# Refining a minibinder against a bacterial response regulator

A lone tyrosine stands among the aliphatic and charged side chains of a site formed by helices and loops on a bacterial response regulator transcription factor. This protein, possibly one domain of a larger one, is the target of a 64-residue helical minibinder. Every structure and outcome described here is computed, and none comes from an assay.

Target sequence: MRVLIAEDHSGMRDILKIYLTRLKFIVDEALNGQQAFEMAQQNKYDAMLLDIRLPQKSGFEVITALRCLRNQLPILVISAQGAVEDRVKALNLGADDYLVKDISLPELGARLNRLIRRADGGSKNLLFCNNLTLNMADMTVRRQSKPVNLTKKEFILLSELLRKKNKVVTIEDLMEAAWGEGGDGVLSNKLNVHMRSLRQKVDTGSQKALIKTVRGFGYKITDR

Starting binder: SEEEEVDLFVEVLEKQTGYNPRAIKILKTKKFRNIIREVIKDGKKNPLIVMQVTMTALQELLQQ

A model of the two together, with the target as the first chain:
């Protein structure tokens, strides 16, 4: 796989290049935004790591220019500062992910690989049970083709159930997925509240109930 | 692993010094590898900070 690094700080650029080369990427480098734009147009890359703070053409201008030309190159923005405004602006212009440079290299590598994989296929992004569908790419849920508005926690819980369709997902696994290892101390009560809310949204009306409680073990989603 | 991360920063520091032969000799010592290891263990997740702190240590040794 071939990636472009657009970063003008030589130390950071070398760190990224050496790390990604060890992960078996072919790595090209751009020192400014104009070079990054030209290289992204002239070459075929699987992704670009793009610093917002670049000379000659800012990272925002690079994103805008590429998307105006309908270039769909996956773009992972990296930034020294985590200003909410910069994150929102980058994503609205068409960046695929945004990270602060204060992040571990293994996490950066994992996010880069995920971003490349997502650009490759939409079919793995669609999870379903009966007429319930979850789209991981746009974070939407539909029941009988009608949108279902879920909270972030409800979406995570539903995605875990759908990944293990027809199998029991344990209380421990659901708590880890939605709240992480070592989450707050109100475990089963918190899960039960969110699962009740999720059921009310998914299994409402005359629809066939898909979410089942497996008492003492967890939950499953099934159409049987 | 920790040793893979130490190896990564050794390679970064070699490149950042322009592959200076005196710097390479220092970077191959057990003593300097332990310096890198301790900076990594200090809980720094920011690789740029790790590189900057270890580069400062390397430059001090090069000036001796």
């Amino acid at each position: 796989m071939r990636v472009l690094i657009a970063e003008d700080h030589s130390g950071m650029r070398d760190i990224l290049k050496i790390y990604l080369t060890r992960l078996k990427f072919i790595v090209d480098e751009a020192l400014n935004g104009q070079q990054a734009f030209e290289m992204a147009q002239q070459n075929k890359y699987d992704a670009m790591l793009l610093d917002i703070r670049l000379p000659q053409k800012s990272g925002f201008e690079v994103i805008t220019a590429l998307r105006c030309l309908r270039n769909q190159l996956p773009i992972l923005v990296i930034s020294a500062q985590g200003a909410v405004e910069d994150r929102v602006k980058a994503l609205n212009l068409g960046a695929d992910d945004y990270l602060v440079k204060d992040i571990s290299l293994p996490e950066l590598g994992a996010r880069l690989n995920r971003l490349i994989r997502r650009a490759d296929g939409g079919s793995k992004n669609l999870l379903f049970c009966n007429n319930l569908t979850l789209n991981m790419a746009d974070m939407t849920v539909r029941r009988q083709s009608k949108p279902v508005n879920l909270t972030k926690k409800e979406f995570i819980l539903l995605s875990e159930l759908l990944r293990k369709k027809n199998k029991v997902v344990t209380i421990e696994d659901l708590m880890e997925a939605a709240w992480g290892e070592g989450g707050d101390g109100v475990l089963s009560n918190k899960l039960n509240v969110h699962m009740r809310s999720l059921r009310q949204k998914v299994d409402t009306g005359s629809q066939k109930a898909l979410i089942k409680t497996v008492r003492g073990f967890g939950y499953k989603i099934t159409d049987r | 692993s920790e040793e893979e991360e130490v190896d990564l920063f050794v390679e970064v520091l070699e490149k950042q010094t322009g592959y200076n032969p005196r710097a390479i000799k220092i970077l191959k010592t057990k003593k300097f590898r332990n310096i890198i290891r301790e900076v990594i263990k200090d809980g720094k997740k920011n690789p740029l900070i790790v590189m900057q702190v270890t580069m400062t240590a390397l430059q001090e040794l090069l000036q001796q």

In the starting model, the binder's helix 1 lies along target Asp14, Ile15, Ile18, Tyr19 and Arg22. Its helix 4 and the preceding loop meet target Gly11, Met12, Ile15, Asp102 and Leu105. Each variant is built on the current lead, the best design so far, and compared with it.

## 1. L8W

The L8W variant is predicted to bind much more weakly than the starting design. Binder Leu8, in helix 1, rests against target Tyr19 and Leu105, whereas the tryptophan variant cannot be placed on the target reliably. The indole ring may be too bulky for this hydrophobic spot, though there are no new contacts to confirm it.

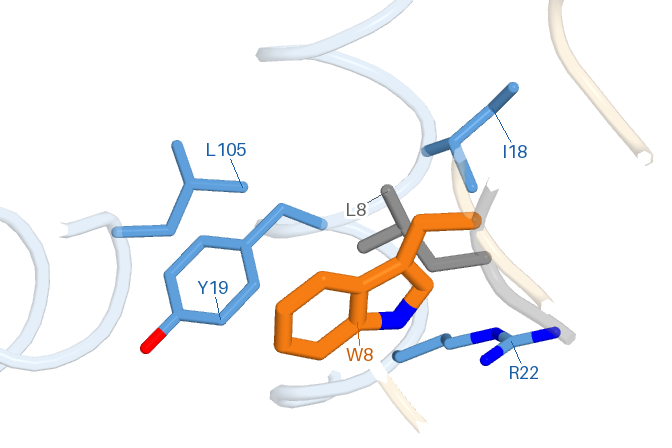
L8W with target Ile18, Tyr19, Arg22 and Leu105, showing the old side chain in gray, the new one in orange and target residues in blue. These views use one predicted model apiece and draw its polar contacts as dashes; the text goes by what most predictions agree on, which may be fewer bonds.

## 2. E4R and Q16H

With E4R and Q16H, both in helix 1, predicted affinity falls sharply. Binder Glu4 makes a backbone hydrogen bond to target Arg22, which the new arginine only grazes. Binder His16 keeps the glutamine's hydrogen bond to target Asp14 but loses the one to the backbone of Ser10. Small gains at binder Asn46 and Leu48 evidently do not compensate, and either substitution could be responsible.

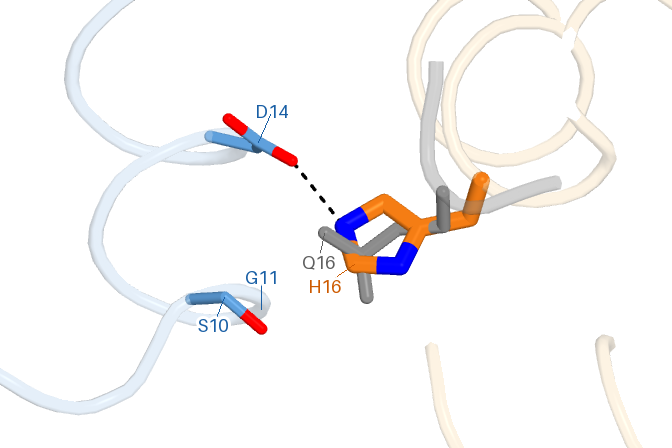
Q16H beside target Ser10, Gly11 and Asp14.

## 3. Q16I

On its own, Q16I comes out far behind in the prediction. Binder Gln16 hydrogen-bonds to target Ser10 and Asp14, but isoleucine has no polar side-chain group to offer them, and the model finds no dependable binding position. This end of the site probably needs a hydrogen-bond donor.

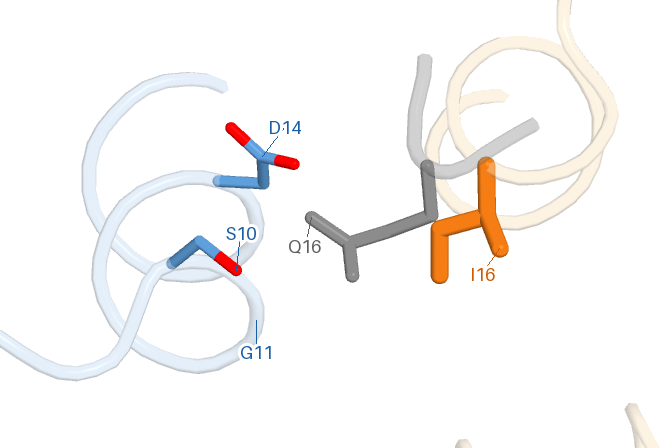
Q16I with target Ser10, Gly11 and Asp14.

## 4. E11M and Q16M

The pair E11M and Q16M is strongly disfavored by the calculation. Binder Glu11, in helix 1, leans on target Ile18 and forms a salt bridge with Arg22. Methionine can supply neither that charge nor the hydrogen bonds of Gln16, and the modelled complex becomes uncertain. Losing these polar links is a plausible cause, although their separate costs are unknown.

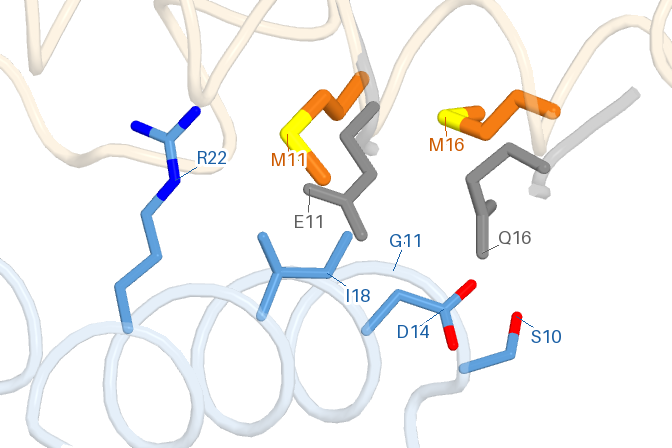
E11M and Q16M with target Ser10, Gly11, Asp14, Ile18 and Arg22.

## 5. E5M and Q16R

Combining E5M with Q16R gives a variant predicted to bind more tightly. Binder Glu5, in helix 1, has no lasting target contact, but methionine reaches the hydrophobic surface of target Tyr19, Leu105 and Pro106. Binder Arg16 hydrogen-bonds to both the backbone and side chain of target Ser10 and forms a salt bridge with Asp14.

Elsewhere in the binder, Leu8 trades target Leu105 for Ile18, Asn46 gains a backbone hydrogen bond to target Asp102, and Glu4 loses its bond to target Arg22. Both substitutions suit their surroundings, so neither can take sole credit. This variant becomes the current lead.

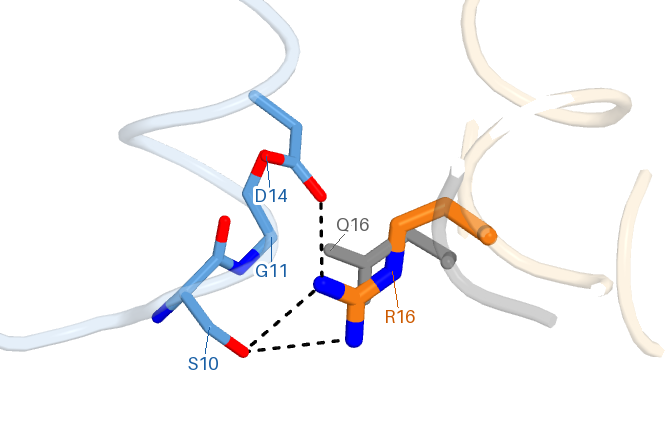
Q16R next to target Ser10, Gly11 and Asp14.

## 6. E11Q and N46V

Together, E11Q and N46V are predicted to be highly deleterious. Glutamine removes the charge that binder Glu11 pairs with target Arg22. Valine replaces Asn46, the binder loop residue bonded to target Asp102, with a branched side chain that may restrict the loop. No trustworthy arrangement of the complex emerges, and the two effects cannot be separated.

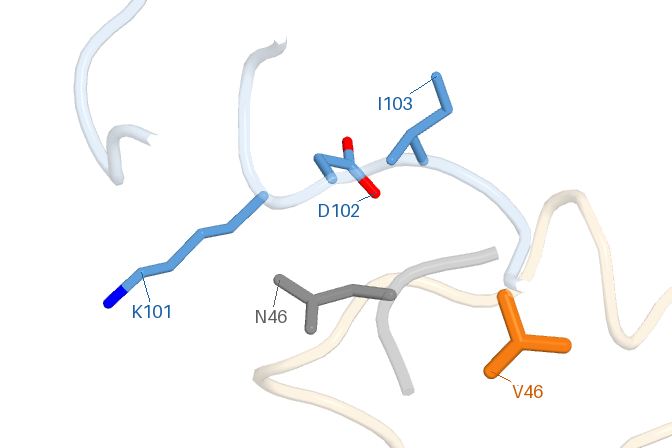
N46V, laid onto the earlier design's pose, with target Lys101, Asp102 and Ile103.

## 7. L8V

Predicted affinity rises with L8V. Binder Leu8 touches target Ile18 and Tyr19, while the shorter valine keeps only Tyr19. Its neighbor in the binder, Phe9, now settles against target Leu105. A smaller residue at position 8 may let the helix seat better, which would also fit the tryptophan result. The current lead now carries E5M, L8V and Q16R.

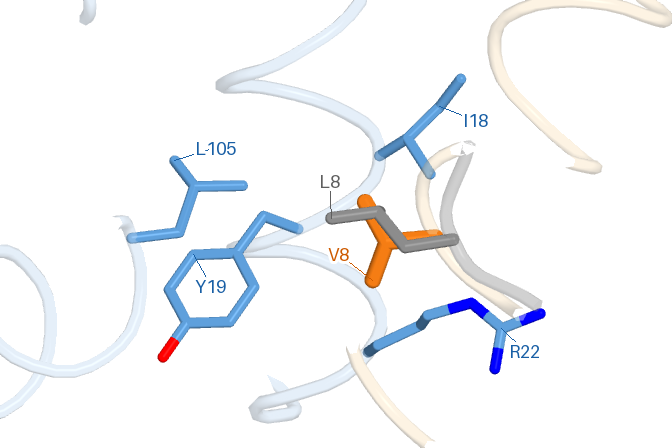
L8V among target Ile18, Tyr19, Arg22 and Leu105.

## 8. F9E and R16Q

A variant with F9E and R16Q is predicted to bind far more weakly than the current lead. Glutamate at binder position 9 gives up the phenylalanine's hydrophobic contact with target Leu105. Binder Gln16 still hydrogen-bonds to target Asp14, but the salt bridge and the bonds to Ser10 disappear. Helix 1 thus loses both nonpolar and polar attachments.

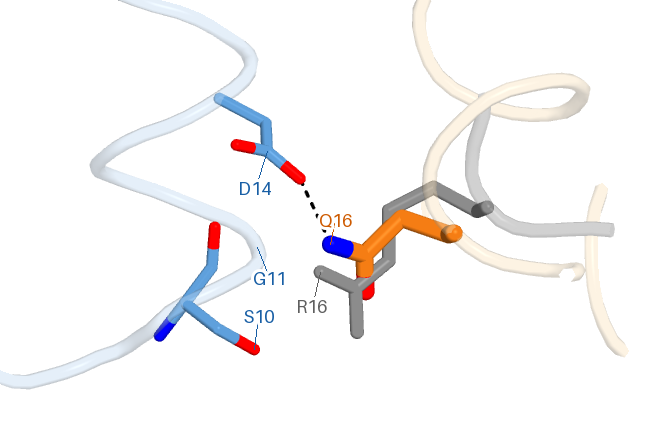
R16Q with target Ser10, Gly11 and Asp14.

## 9. R16Q and I24V

Paired with I24V, R16Q comes out behind in the prediction. Binder Gln16 again retains only a hydrogen bond to target Asp14. Binder position 24, in helix 2, makes no regular target contact as either residue, so losing the arginine is the likelier cause, though an effect on the fold is possible. The drop is milder than in the previous variant, suggesting that F9E has a cost of its own.

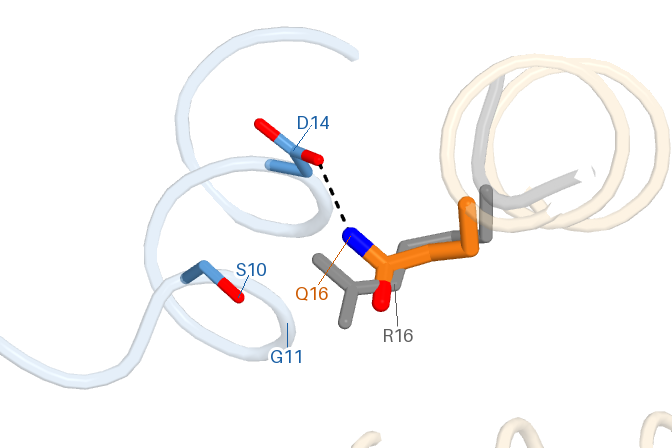
R16Q alongside target Ser10, Gly11 and Asp14.

## 10. Q63K

The calculation disfavors Q63K. Binder position 63 lies near the end of helix 4, and neither glutamine nor lysine engages the target steadily. The contacts do not explain this result.

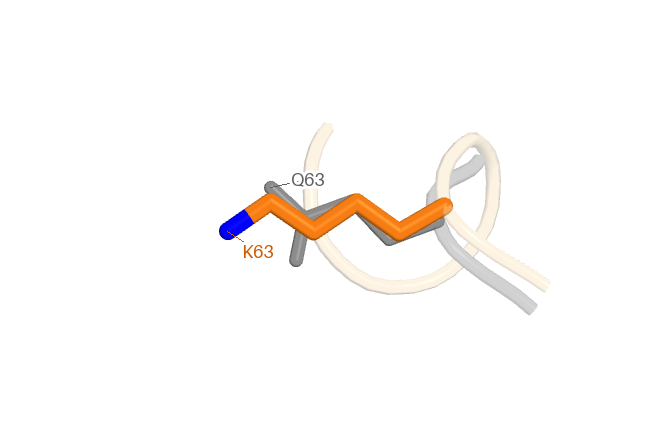
Q63K, with no target residue close enough to be drawn.

## 11. N46F

With N46F, predicted affinity falls. Phenylalanine still lies against target Asp102, but the backbone hydrogen bond made by binder Asn46 is gone. A side chain can influence such a bond by shaping its loop, and an aromatic ring is probably a poorer neighbor for a carboxylate than an amide is.

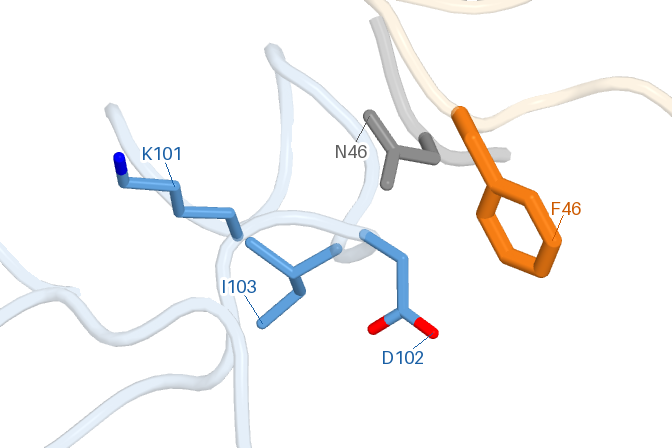
N46F with target Lys101, Asp102 and Ile103.

## 12. R16A

The single substitution R16A is predicted to weaken binding greatly. Alanine is too short to keep any of binder Arg16's contacts with target Ser10, Gly11 and Asp14. Because nothing else is substituted, this is direct evidence that the modelled interface depends on the arginine.

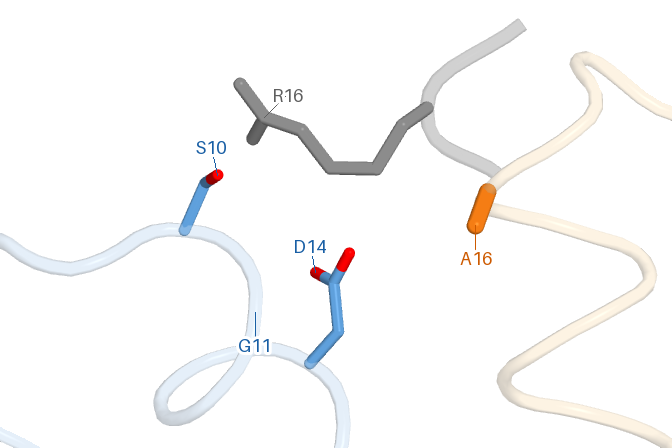
R16A opposite target Ser10, Gly11 and Asp14.

## 13. K44P and T56K

The variant carrying K44P and T56K comes out ahead in the prediction. Neither binder position, 44 in the loop or 56 in helix 4, has a persistent target contact before or after. However, binder Lys45 now meets target Ile103 and binder Leu48 reaches target Ile15, while binder Arg16 loses its bond to the backbone of target Ser10.

Proline may stiffen the loop in a useful shape, but its effect is not isolated from that of T56K. Both substitutions join the current lead.

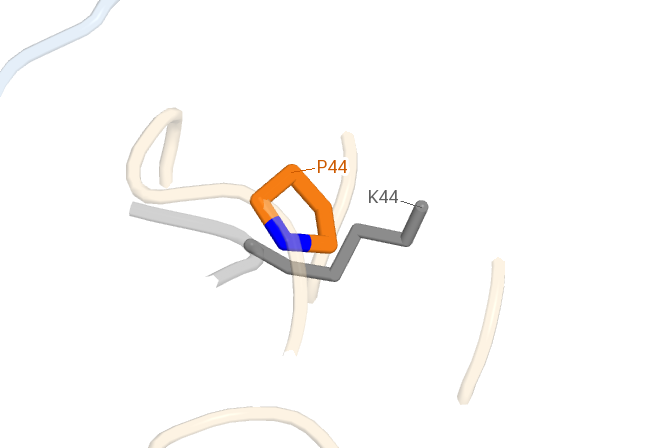
K44P, with no target residue near enough to be shown.

## 14. V8F and K45E

Introducing V8F and K45E is predicted to be deleterious. Where binder Val8 touches only target Tyr19, phenylalanine also reaches Ile15, Ile18, Arg22 and Leu105. Yet binder Met5 loses its hold on target Tyr19, Leu105 and Pro106, as though the ring displaces it. In the loop, binder Glu45 merely brushes target Asp102, Ile103 and Ser104, in place of the lysine's firmer contact with Ile103.

Binder Arg16 regains its bond to the backbone of target Ser10, evidently without offsetting these losses. Either substitution may contribute, and more contacts at one position need not make a better interface.

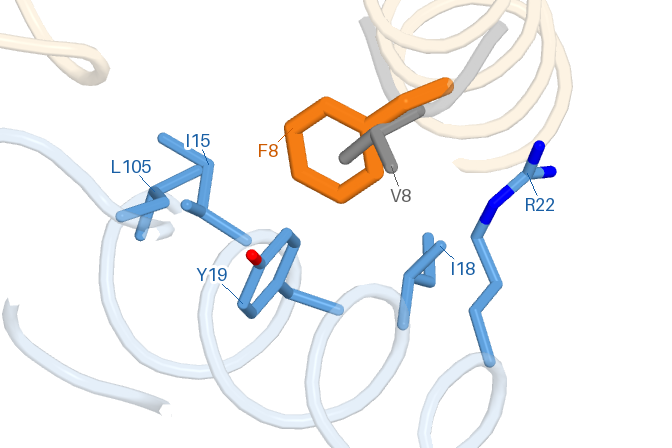
V8F among target Ile15, Ile18, Tyr19, Arg22 and Leu105.

## 15. R16E and L48Q

When R16E is combined with L48Q, predicted affinity falls steeply. Binder Glu16 puts a negative charge near target Asp14, replacing a salt bridge with likely repulsion. In helix 4, binder Gln48 hydrogen-bonds to target His9 and touches Met12, but abandons the leucine's contacts with Gly11 and Ile15. The charge reversal fits the earlier results at position 16, while the role of L48Q remains unresolved.

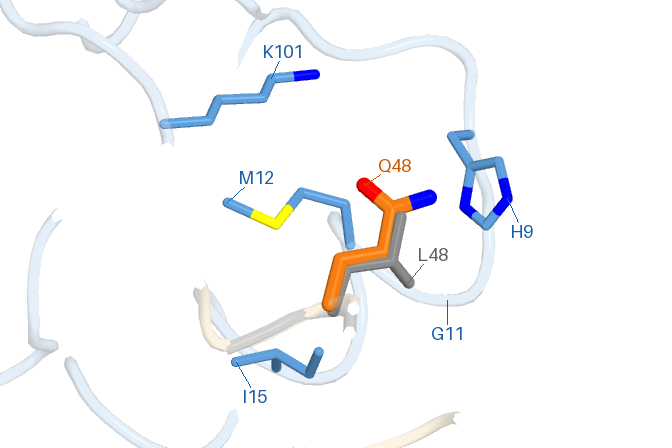
L48Q with target His9, Gly11, Met12, Ile15 and Lys101.

## What the predictions favor

The best design is variant 13, which carries E5M, L8V, Q16R, K44P and T56K. It is predicted to bind much more tightly than the starting design, and its interface is modelled with confidence.

Final binder: SEEEMVDVFVEVLEKRTGYNPRAIKILKTKKFRNIIREVIKDGPKNPLIVMQVTMKALQELLQQ

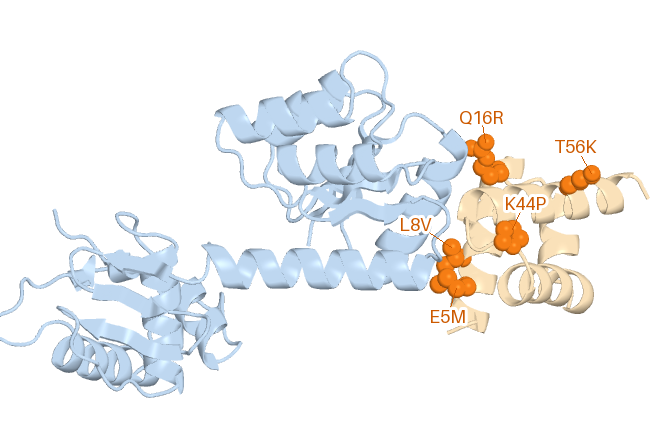
The final complex, with the target in pale blue, the binder in pale orange and the side chains that differ from the start as orange spheres.

The clearest preference is for a long, positive hydrogen-bond donor, arginine, at binder position 16, facing target Ser10 and Asp14. Nearby, binder Lys15 also pairs with that aspartate. Binder Glu11 complements target Arg22, although it is never substituted alone.

The target's hydrophobic surface, comprising Ile15, Ile18, Tyr19, Leu105 and Pro106, is covered by binder Met5, Val8, Phe9 and Val12, with a small side chain favored at position 8. Binder Pro47, Leu48 and Met51 close in on target Ile15 from helix 4. In the loop, the predictions favor Asn46 beside target Asp102 and support keeping Lys45 against target Ile103, along with the Pro44 and Lys56 pair.

The calculations argue against short, nonpolar or acidic residues at binder position 16, large aromatic rings at positions 8 and 46, and lysine at position 63. More tentatively, they discourage removing the charge at position 11 or making positions 9 and 48 polar.